Mutating a nanobody against a Bacillota phosphoesterase

The starting design is a nanobody that rests its three CDR loops and part of its framework on a helical face of the target, a phosphoesterase from Bacillota (possibly one domain of it). All structures and outcomes here come from computer prediction, and binding has not been measured.

Target sequence: MKLTVFSDCHGNLENAIRILTESEADCYLFCGDGIRDAESAADLLDKRLIAVLGNCDRDETGEAERLLELDGVRILLTHGHGYSVKSSLLPLRRRALELDVQLVLYGHTHLPALSEEEGVLFCNPGSCMGDRLYAEIELQDGKVADARLCQAEHRITRRMKPTWWKS

Starting design: QVKLQESGGGLVQPGGSLRLSCASSVPVSSFFFTGWYRQAPGKQRELVAGIFTNGSPVYADSVKGRFTISRDDAKNTVFLQMNSLTTEDTAVYYCNALGKTGGRVTLYWGQGTQVTVSS

Folding the sequences together gives this model.
């Protein structure tokens, strides 16, 4: 199962459309801040979208965060502002362990990141707004098989295979 | 009431070319985005190409370098030039437009035109 993850569009509907056009996936996940643009791009392109609200999504309807299970993988989808991710990932890491998730998707910082901690993969796709950043994640057999940080029109900028995948 | 009408479909040999037209009942410059979609039998509808208000295009990877989208504001028409066609390009092609006014988004769809690539 292939996922495309994007975040922080902040009114840039054009970049949302470019990302969803370029990245073919079974499901598209949005980490907040521009939910109206994400929903509009997904509706235009007939894509399956799962989205959460960010701190800038005022007067919008939706969930602040979501617990998902896709292809047997347990996922926390959140914007991250409620965990102070600009200061530290420790609160979000603690939450991930409490929820027993394997994958955490967050945004807010506008900084693309991939890291693995205690068998949990943390992915921030970066901002869709300026540099058209997004992430691609592959799920297989109840595990995260691959994760890639990408830029529209330049494709892959960084890649990470989780350590448990190699066993 | 916005109306979109596709034309230019038909039967063509592999390696051939076609030009699709999407005529609009309102100025095409009033749309945030105008796109060409296609749907092959038993497949999901997919975006092929689009053009934004500012004239910037976007293309699906499968058609880059072969297809060119363009807009003629004087004719209220968006064109899709399709070159180097293969049997994989056989589908019904739909014109679509996205209007954006004050944060509201409205989608408009044409009726479709058949493109068949066959030897």
């Amino acid at each position: 199962m292939k996922l495309t993850v994007f975040s922080d569009c902040h009114g840039n509907l054009e970049n949302a459309i470019r990302i969803l056009t370029e990245s073919e996936a079974d499901c598209y996940l949005f980490c907040g801040d521009g939910i109206r643009d994400a929903e509009s791009a997904a509706d235009l392109l007939d894509k399956r979208l799962i989205a959460v609200l960010g701190n800038c999504d005022r007067d919008e309807t939706g969930e602040a965060e979501r617990l998902l299970e896709l292809d047997g993988v347990r996922i926390l989808l959140t914007h991250g502002h409620g965990y102070s991710v600009k200061s530290s990932l420790l609160p979000l890491r603690r939450r991930a362990l409490e929820l027993d998730v394997q994958l955490v998707l967050y945004g807010h910082t506008h900084l693309p990141a991939l890291s693995e901690e205690e068998g949990v993969l943390f992915c921030n796709p970066g901002s869709c707004m300026g540099d058209r950043l997004y992430a691609e994640i592959e799920l297989q057999d109840g595990k995260v098989a691959d994760a890639r940080l990408c830029q529209a029109e330049h494709r892959i900028t960084r890649r990470m295979k989780p350590t448990w995948w190699k066993s | 009431q916005v109306k979109l009408q596709e034309s230019g479909g038909g039967l063509v040999q592999p390696g051939g070319s076609l030009r699709l037209s999407c005529a609009s009942s309102v100025p095409v410059s009033s749309f945030f985005f105008t796109g060409w979609y296609r749907q092959a039998p038993g497949k999901q509808r997919e975006l092929v190409a689009g053009i934004f208000t500012n004239g910037s295009p976007v293309y699906a990877d499968s058609v880059k370098g072969r297809f060119t989208i363009s807009r003629d504001d004087a004719k209220n028409t968006v064109f899709l030039q399709m070159n180097s066609l293969t049997t994989e390009d056989t589908a019904v092609y739909y014109c679509n437009a996205l209007g954006k006014t004050g944060g509201r988004v409205t989608l408009y769809w044409g009726q479709g035109t058949q493109v068949t690539v066959s030897s």

Numbering is sequential along each chain, following no antibody scheme. Binder F32, F33 and F52 together cover target L13, E14, I17 and R18, while binder S56 and the backbone of P57 hydrogen-bond to that arginine. Binder L47 and V58 lean on target T21. Binder F33, Y37, L98 and L107 surround target L44, and binder V105 meets target S40. Each variant is made from, and compared with, the best design so far, called the parent.

1. Q: What happens with F to W at position 52 and P to W at position 57? In CDR2, F52 lies on target E14, I17 and R18, and the P57 backbone bonds to R18. A: Predicted affinity falls, and the parent stays. Neither tryptophan can be placed reliably, so crowding is only a guess.

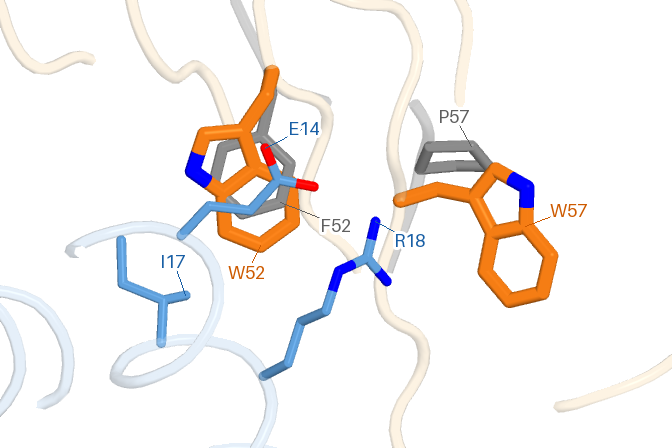
F to W at position 52 and P to W at position 57, overlaid on the parent's pose, with old side chains gray, new ones orange and target E14, I17 and R18 blue. Here and below, any dashes link polar atoms that lie close in one sampled model; the text follows the consensus of the predictions, so the two can differ.

2. Q: In CDR3, V105 touches target S40. What does V to H at position 105 do? A: Predicted affinity rises sharply, and this becomes the parent. H105 rests against target L13, and binder R104 approaches the like-charged target R36. The longer reach of the ring may explain the gain.

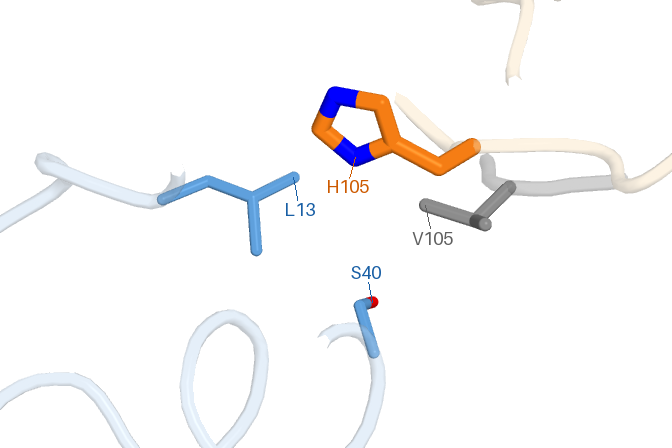
V to H at position 105, with target L13 and S40.

3. Q: How about F to Y at position 32 with N to Y at position 96? F32 in CDR1 covers target L13, E14 and I17, while N96 in CDR3 grazes target L44. A: The variant badly underperforms in silico and is dropped. Y96 settles on target L44, but the pose shifts, Y32 only brushes target L13 and E14, and binder S56 loses its bond to target R18. Either the hydroxyl at 32 or the bulk at 96 could be displacing the binder.

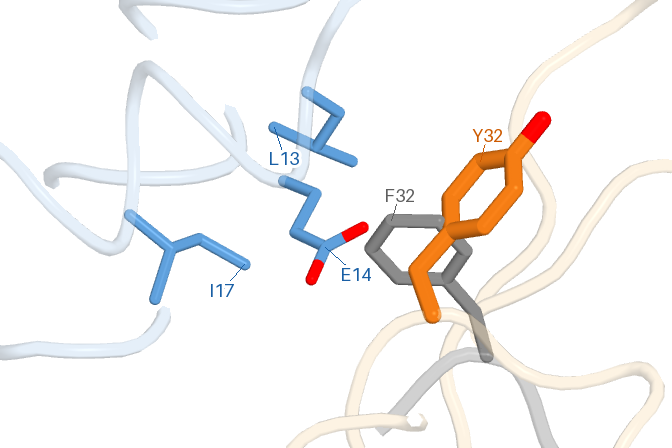
F to Y at position 32, with target L13, E14 and I17.

4. Q: F32 has those same contacts, and S56 in CDR2 bonds to target R18. What follows from F to H at position 32 and S to G at position 56? A: Predicted affinity falls, so neither is kept. H32 retains only target L13, while G56 bonds to target R18 through its backbone. A smaller, polar ring probably covers the patch less well, though glycine may also loosen CDR2.

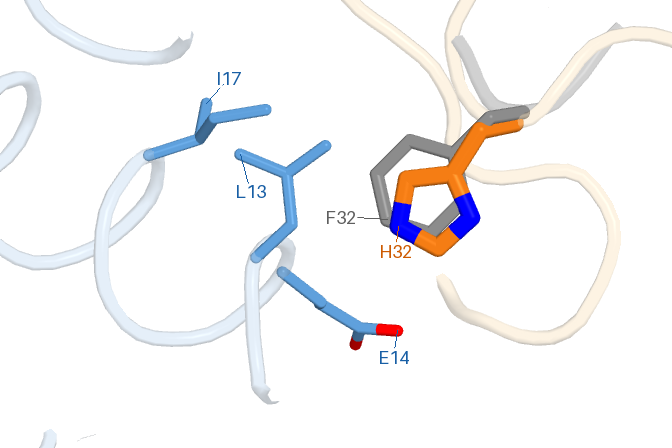
F to H at position 32, beside target L13, E14 and I17.

5. Q: F33 in CDR1 bridges target I17 and L44, and the P57 backbone bonds to target R18. What of F to W at position 33 with P to T at position 57? A: The pair outperforms the parent in silico and is carried forward. Both positions keep their contacts, and binder N54 and S56 gain hydrogen bonds to target E14. The larger ring may fill the space better, or removing proline may let CDR2 settle.

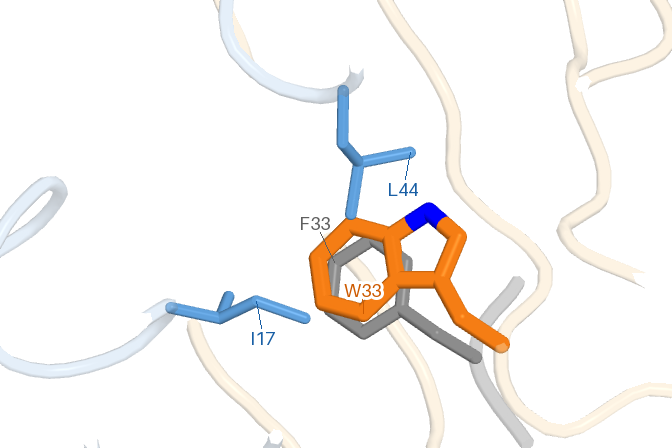
F to W at position 33, with target I17 and L44.

6. Q: K100 in CDR3 has no lasting contact with the target. What does K to F at position 100 do? A: Predicted affinity is essentially unchanged, and the parent stays. The phenylalanine finds no steady partner either, which probably explains the tie.

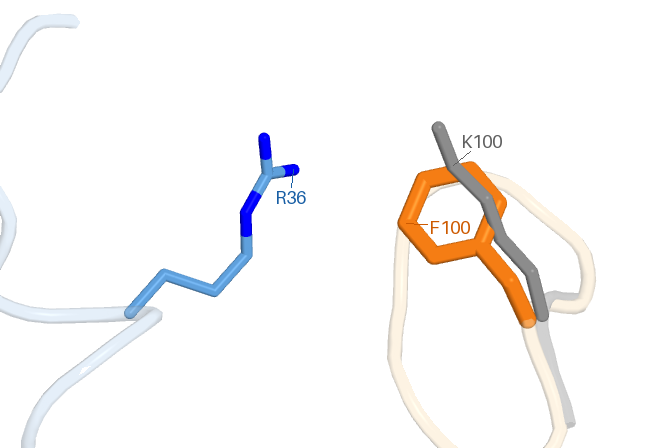
K to F at position 100, with target R36.

7. Q: Suppose K to F at position 100 comes with L to I at position 107? K100 has no steady partner, and L107, also in CDR3, touches target L44. A: Predicted affinity rises, and both mutations enter the parent. I107 meets target D43 and L44, while F100 remains unengaged. Binder H105 trades target L13 for a hydrogen bond to target S40, and binder R104 leaves target R36. Since F100 alone changed little, isoleucine or the combination may be resettling the loop.

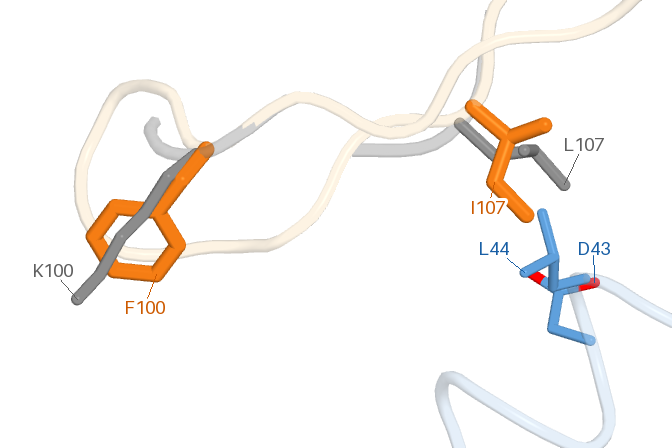
L to I at position 107 and K to F at position 100, with target D43 and L44.

8. Q: F32 now touches target L13 and E14, and F52 spans target E14, I17 and R18. How do F to M at position 32 and F to L at position 52 fare? A: Predicted affinity falls steeply, and the parent stands. M32 keeps only target L13, and L52 only target I17. Binder S56 loses its bond to target E14, and binder R45 its salt bridge to target D46. Flat rings seem to cover this helix better, though the two effects cannot be separated.

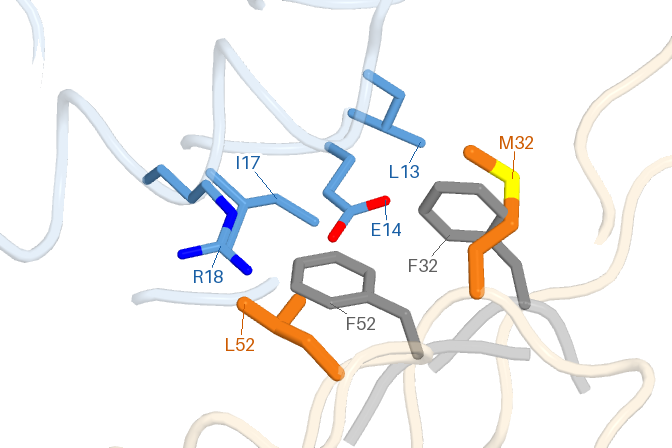
F to L at position 52 and F to M at position 32, with target L13, E14, I17 and R18.

9. Q: What comes of S to T at position 56 with H to F at position 105? S56 bonds to target E14 and R18, and H105 to target S40. A: This variant underperforms in silico and is set aside. T56 keeps both bonds, whereas F105 moves to target L13. Losing the histidine's hydrogen bond is a plausible cost, although threonine's extra methyl could contribute.

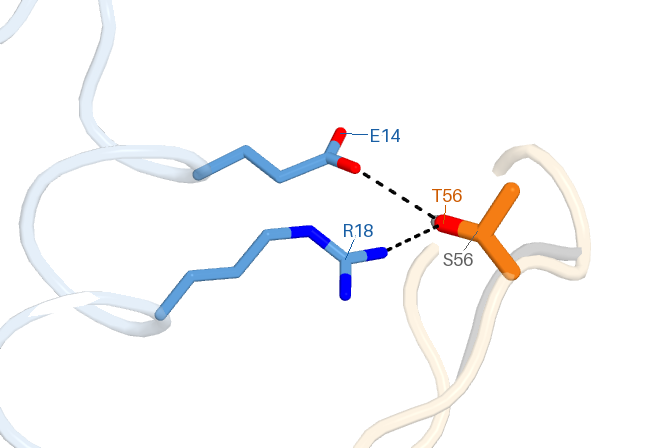
S to T at position 56, with target E14 and R18.

10. Q: G103 in CDR3 just brushes target R36. What does G to R at position 103 bring? A: Predicted affinity rises, giving a new parent. R103 lies against target R36 despite their like charges. Binder F32 gains target I17, binder F100 reaches target L13, and binder H105 bonds to target D43, while framework contacts with target L44, L45 and D46 are lost. Arginines can stack, but the gain may equally come from the rearranged contacts.

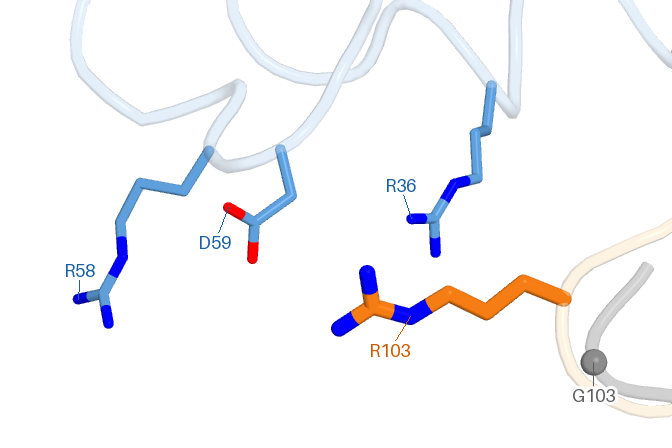
G to R at position 103, with target R36, R58 and D59.

11. Q: With F52 on target E14, I17 and R18, and R103 on target R36, what do F to G at position 52 and R to N at position 103 do? A: Predicted affinity falls, and both are discarded. N103 bonds to the backbone of target D59 and touches target E60, but G52 scarcely reaches target E14, and binder F32 loses its packing. Removing the ring at 52 probably leaves a gap, though losing the arginine may matter too.

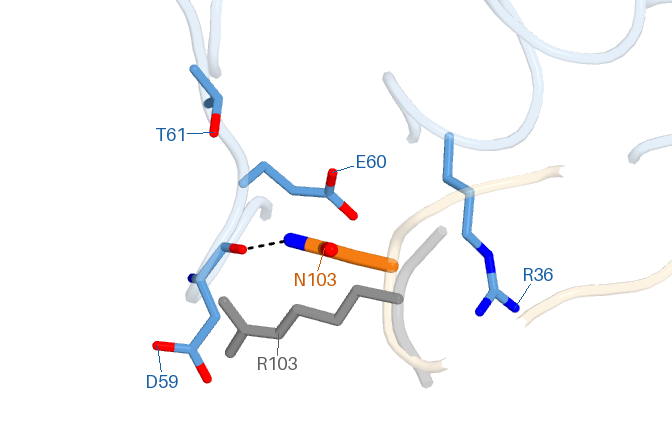
R to N at position 103, with the parent overlaid on the new pose, near target R36, D59, E60 and T61.

12. Q: I107 sits on target D43 and L44. What if it reverts, I to L at position 107? A: The variant ties in silico, so isoleucine stays. Leucine touches the same residues, binder Y37 regains a bond to the backbone of target L44, and binder F52 loses target R18. In this parent, either isomer appears to serve.

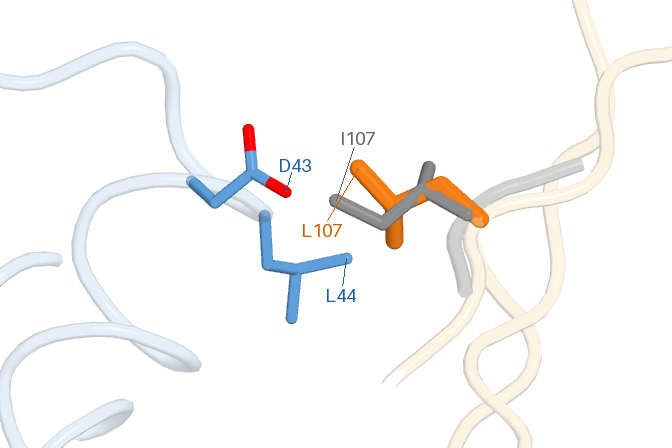
I to L at position 107, with target D43 and L44.

13. Q: In CDR2, S56 bonds to target E14 and R18, and V58 leans on R18. What about S to D at position 56 with V to I at position 58? A: Predicted affinity holds level, and the parent is retained. D56 loses those bonds and sits against the like-charged target E14, while I58 reaches target R18 and T21. Extra packing may offset a poorer polar match.

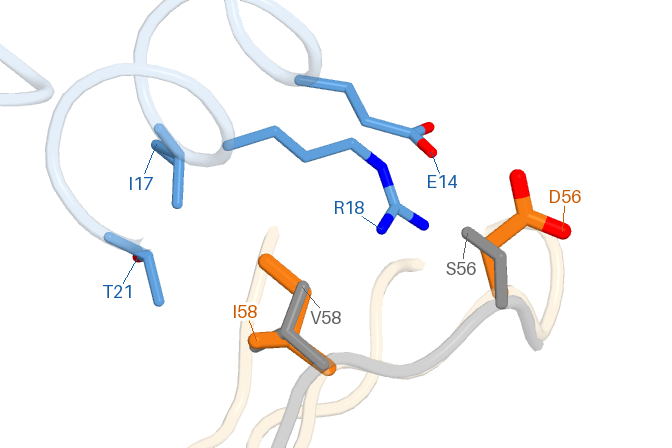
V to I at position 58 and S to D at position 56, with target E14, I17, R18 and T21.

14. Q: V58 contacts target R18, and R103 target R36. How do V to A at position 58 and R to G at position 103 compare? A: They underperform in silico and are not kept. Both new residues make only glancing contact. Framework contacts return, but binder F100 loses target L13 and binder H105 loses target D43. This largely reverses the changes of variant 10, suggesting a role for the arginine, though alanine also sacrifices packing.

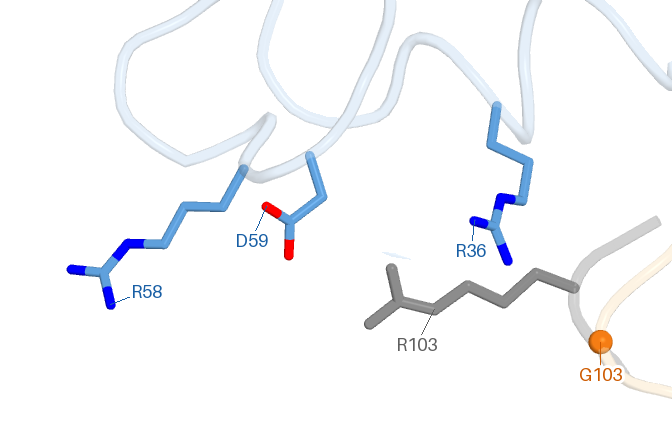
R to G at position 103, with target R36, R58 and D59.

15. Q: T57 bonds to target R18 through its backbone. What does T to K at position 57 change? A: Predicted affinity hardly moves, and threonine stays. Lysine makes the same backbone bond, so the side chain probably matters little. A new salt bridge from binder R103 to target E60 brings no evident benefit.

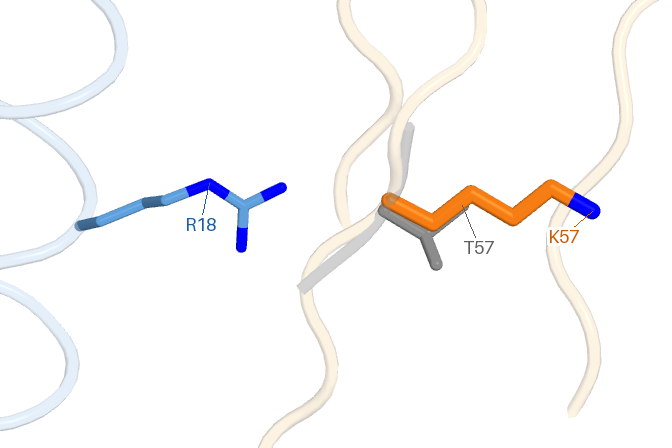
T to K at position 57, with target R18.

16. Q: F52 lies across target E14, I17 and R18. What is the effect of F to Y at position 52? A: Predicted affinity falls sharply, and phenylalanine stays. Y52 bonds to the backbone of target E14 and still touches I17, but leaves R18, which also loses its bond from binder S56. Accommodating one hydroxyl apparently disrupts the arrangement around that arginine.

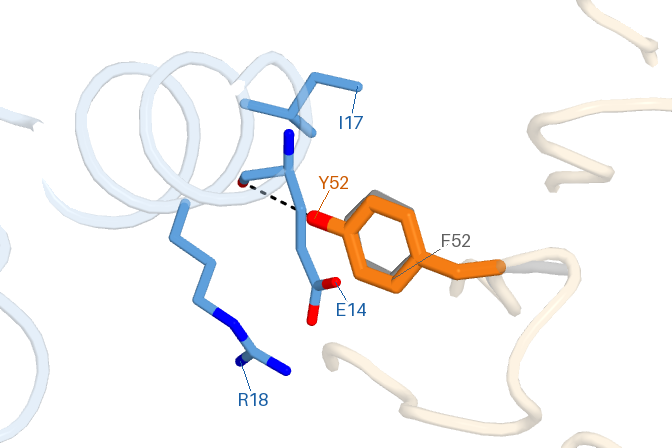
F to Y at position 52, with target E14, I17 and R18.

17. Q: N54 in CDR2 bonds to target E14, and R103 rests on target R36. What results from N to P at position 54 and R to W at position 103? A: The pair underperforms in silico and is dropped. P54 has no stable contact, W103 merely skims target R36, and binder F32 loses target I17. Proline cannot donate the lost hydrogen bond, but either mutation could be responsible.

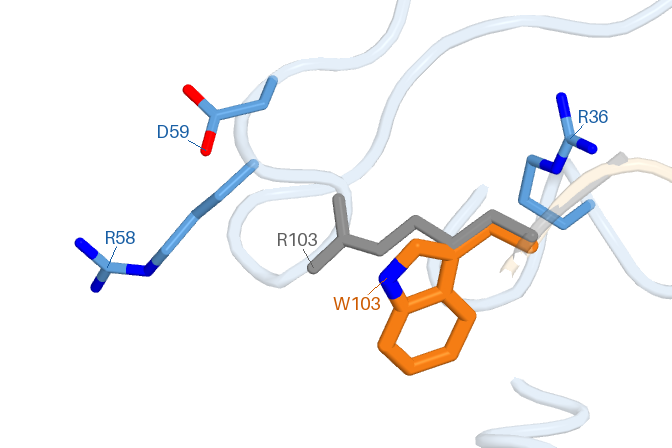
R to W at position 103, with target R36, R58 and D59.

18. Q: L98 in CDR3 presses on target L44. What happens with L to P at position 98? A: Predicted affinity falls, so leucine stays. P98 only grazes target L13, and the binder shifts, with W33 losing target L44, L47 losing target T21 and F52 losing target E14. Proline likely removes a hydrophobic support and reshapes the loop.

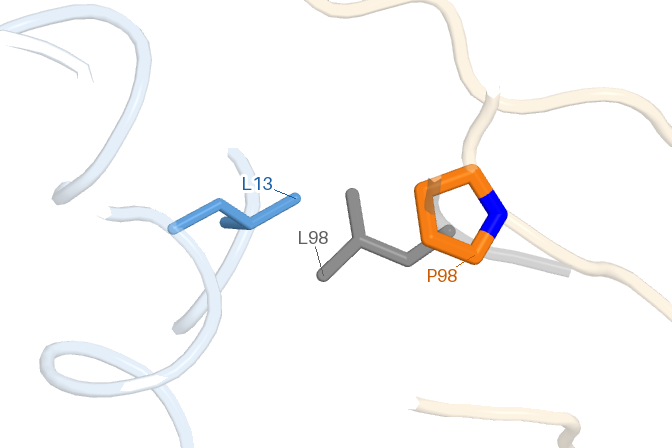
L to P at position 98, with the parent overlaid on the new pose, near target L13.

The best design is variant 10, which far outperforms the start in silico and has a confidently predicted interface. It carries W33, T57, F100, R103, H105 and I107.

Final design: QVKLQESGGGLVQPGGSLRLSCASSVPVSSFFWTGWYRQAPGKQRELVAGIFTNGSTVYADSVKGRFTISRDDAKNTVFLQMNSLTTEDTAVYYCNALGFTGRRHTIYWGQGTQVTVSS

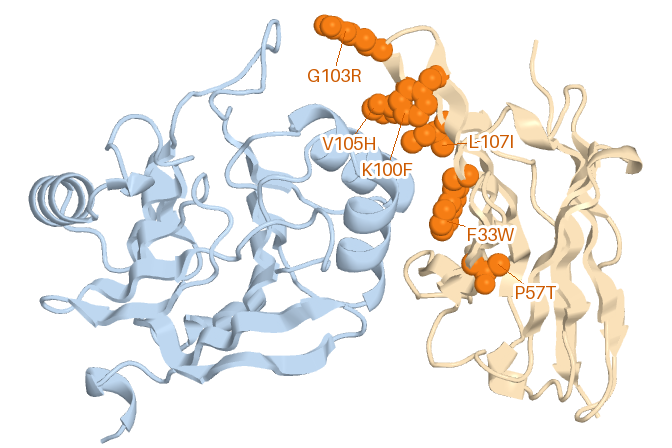
The final complex, with the target pale blue, the binder pale orange and side chains that differ from the start as orange spheres.

The predictions favor hydrophobic cover over target L13, I17 and L44: phenylalanines at binder positions 32 and 52, tryptophan at 33 (tested only alongside T57), leucine at 98, and isoleucine or leucine at 107. Around this core they favor hydrogen-bonding side chains, with binder N54 and S56 facing target E14, S56 also holding target R18, and binder H105 facing target S40 and D43. Arginine is preferred at binder position 103 despite the nearby target R36. Binder position 57 works through its backbone and accepts threonine or lysine.

The clearest things the predictions disfavor in the binder are tyrosine at 52 and proline at 98, each tested alone. Paired mutations also argue, less directly, against replacing F32, resizing F52, or removing the hydrogen-bonding groups at 54 and 105.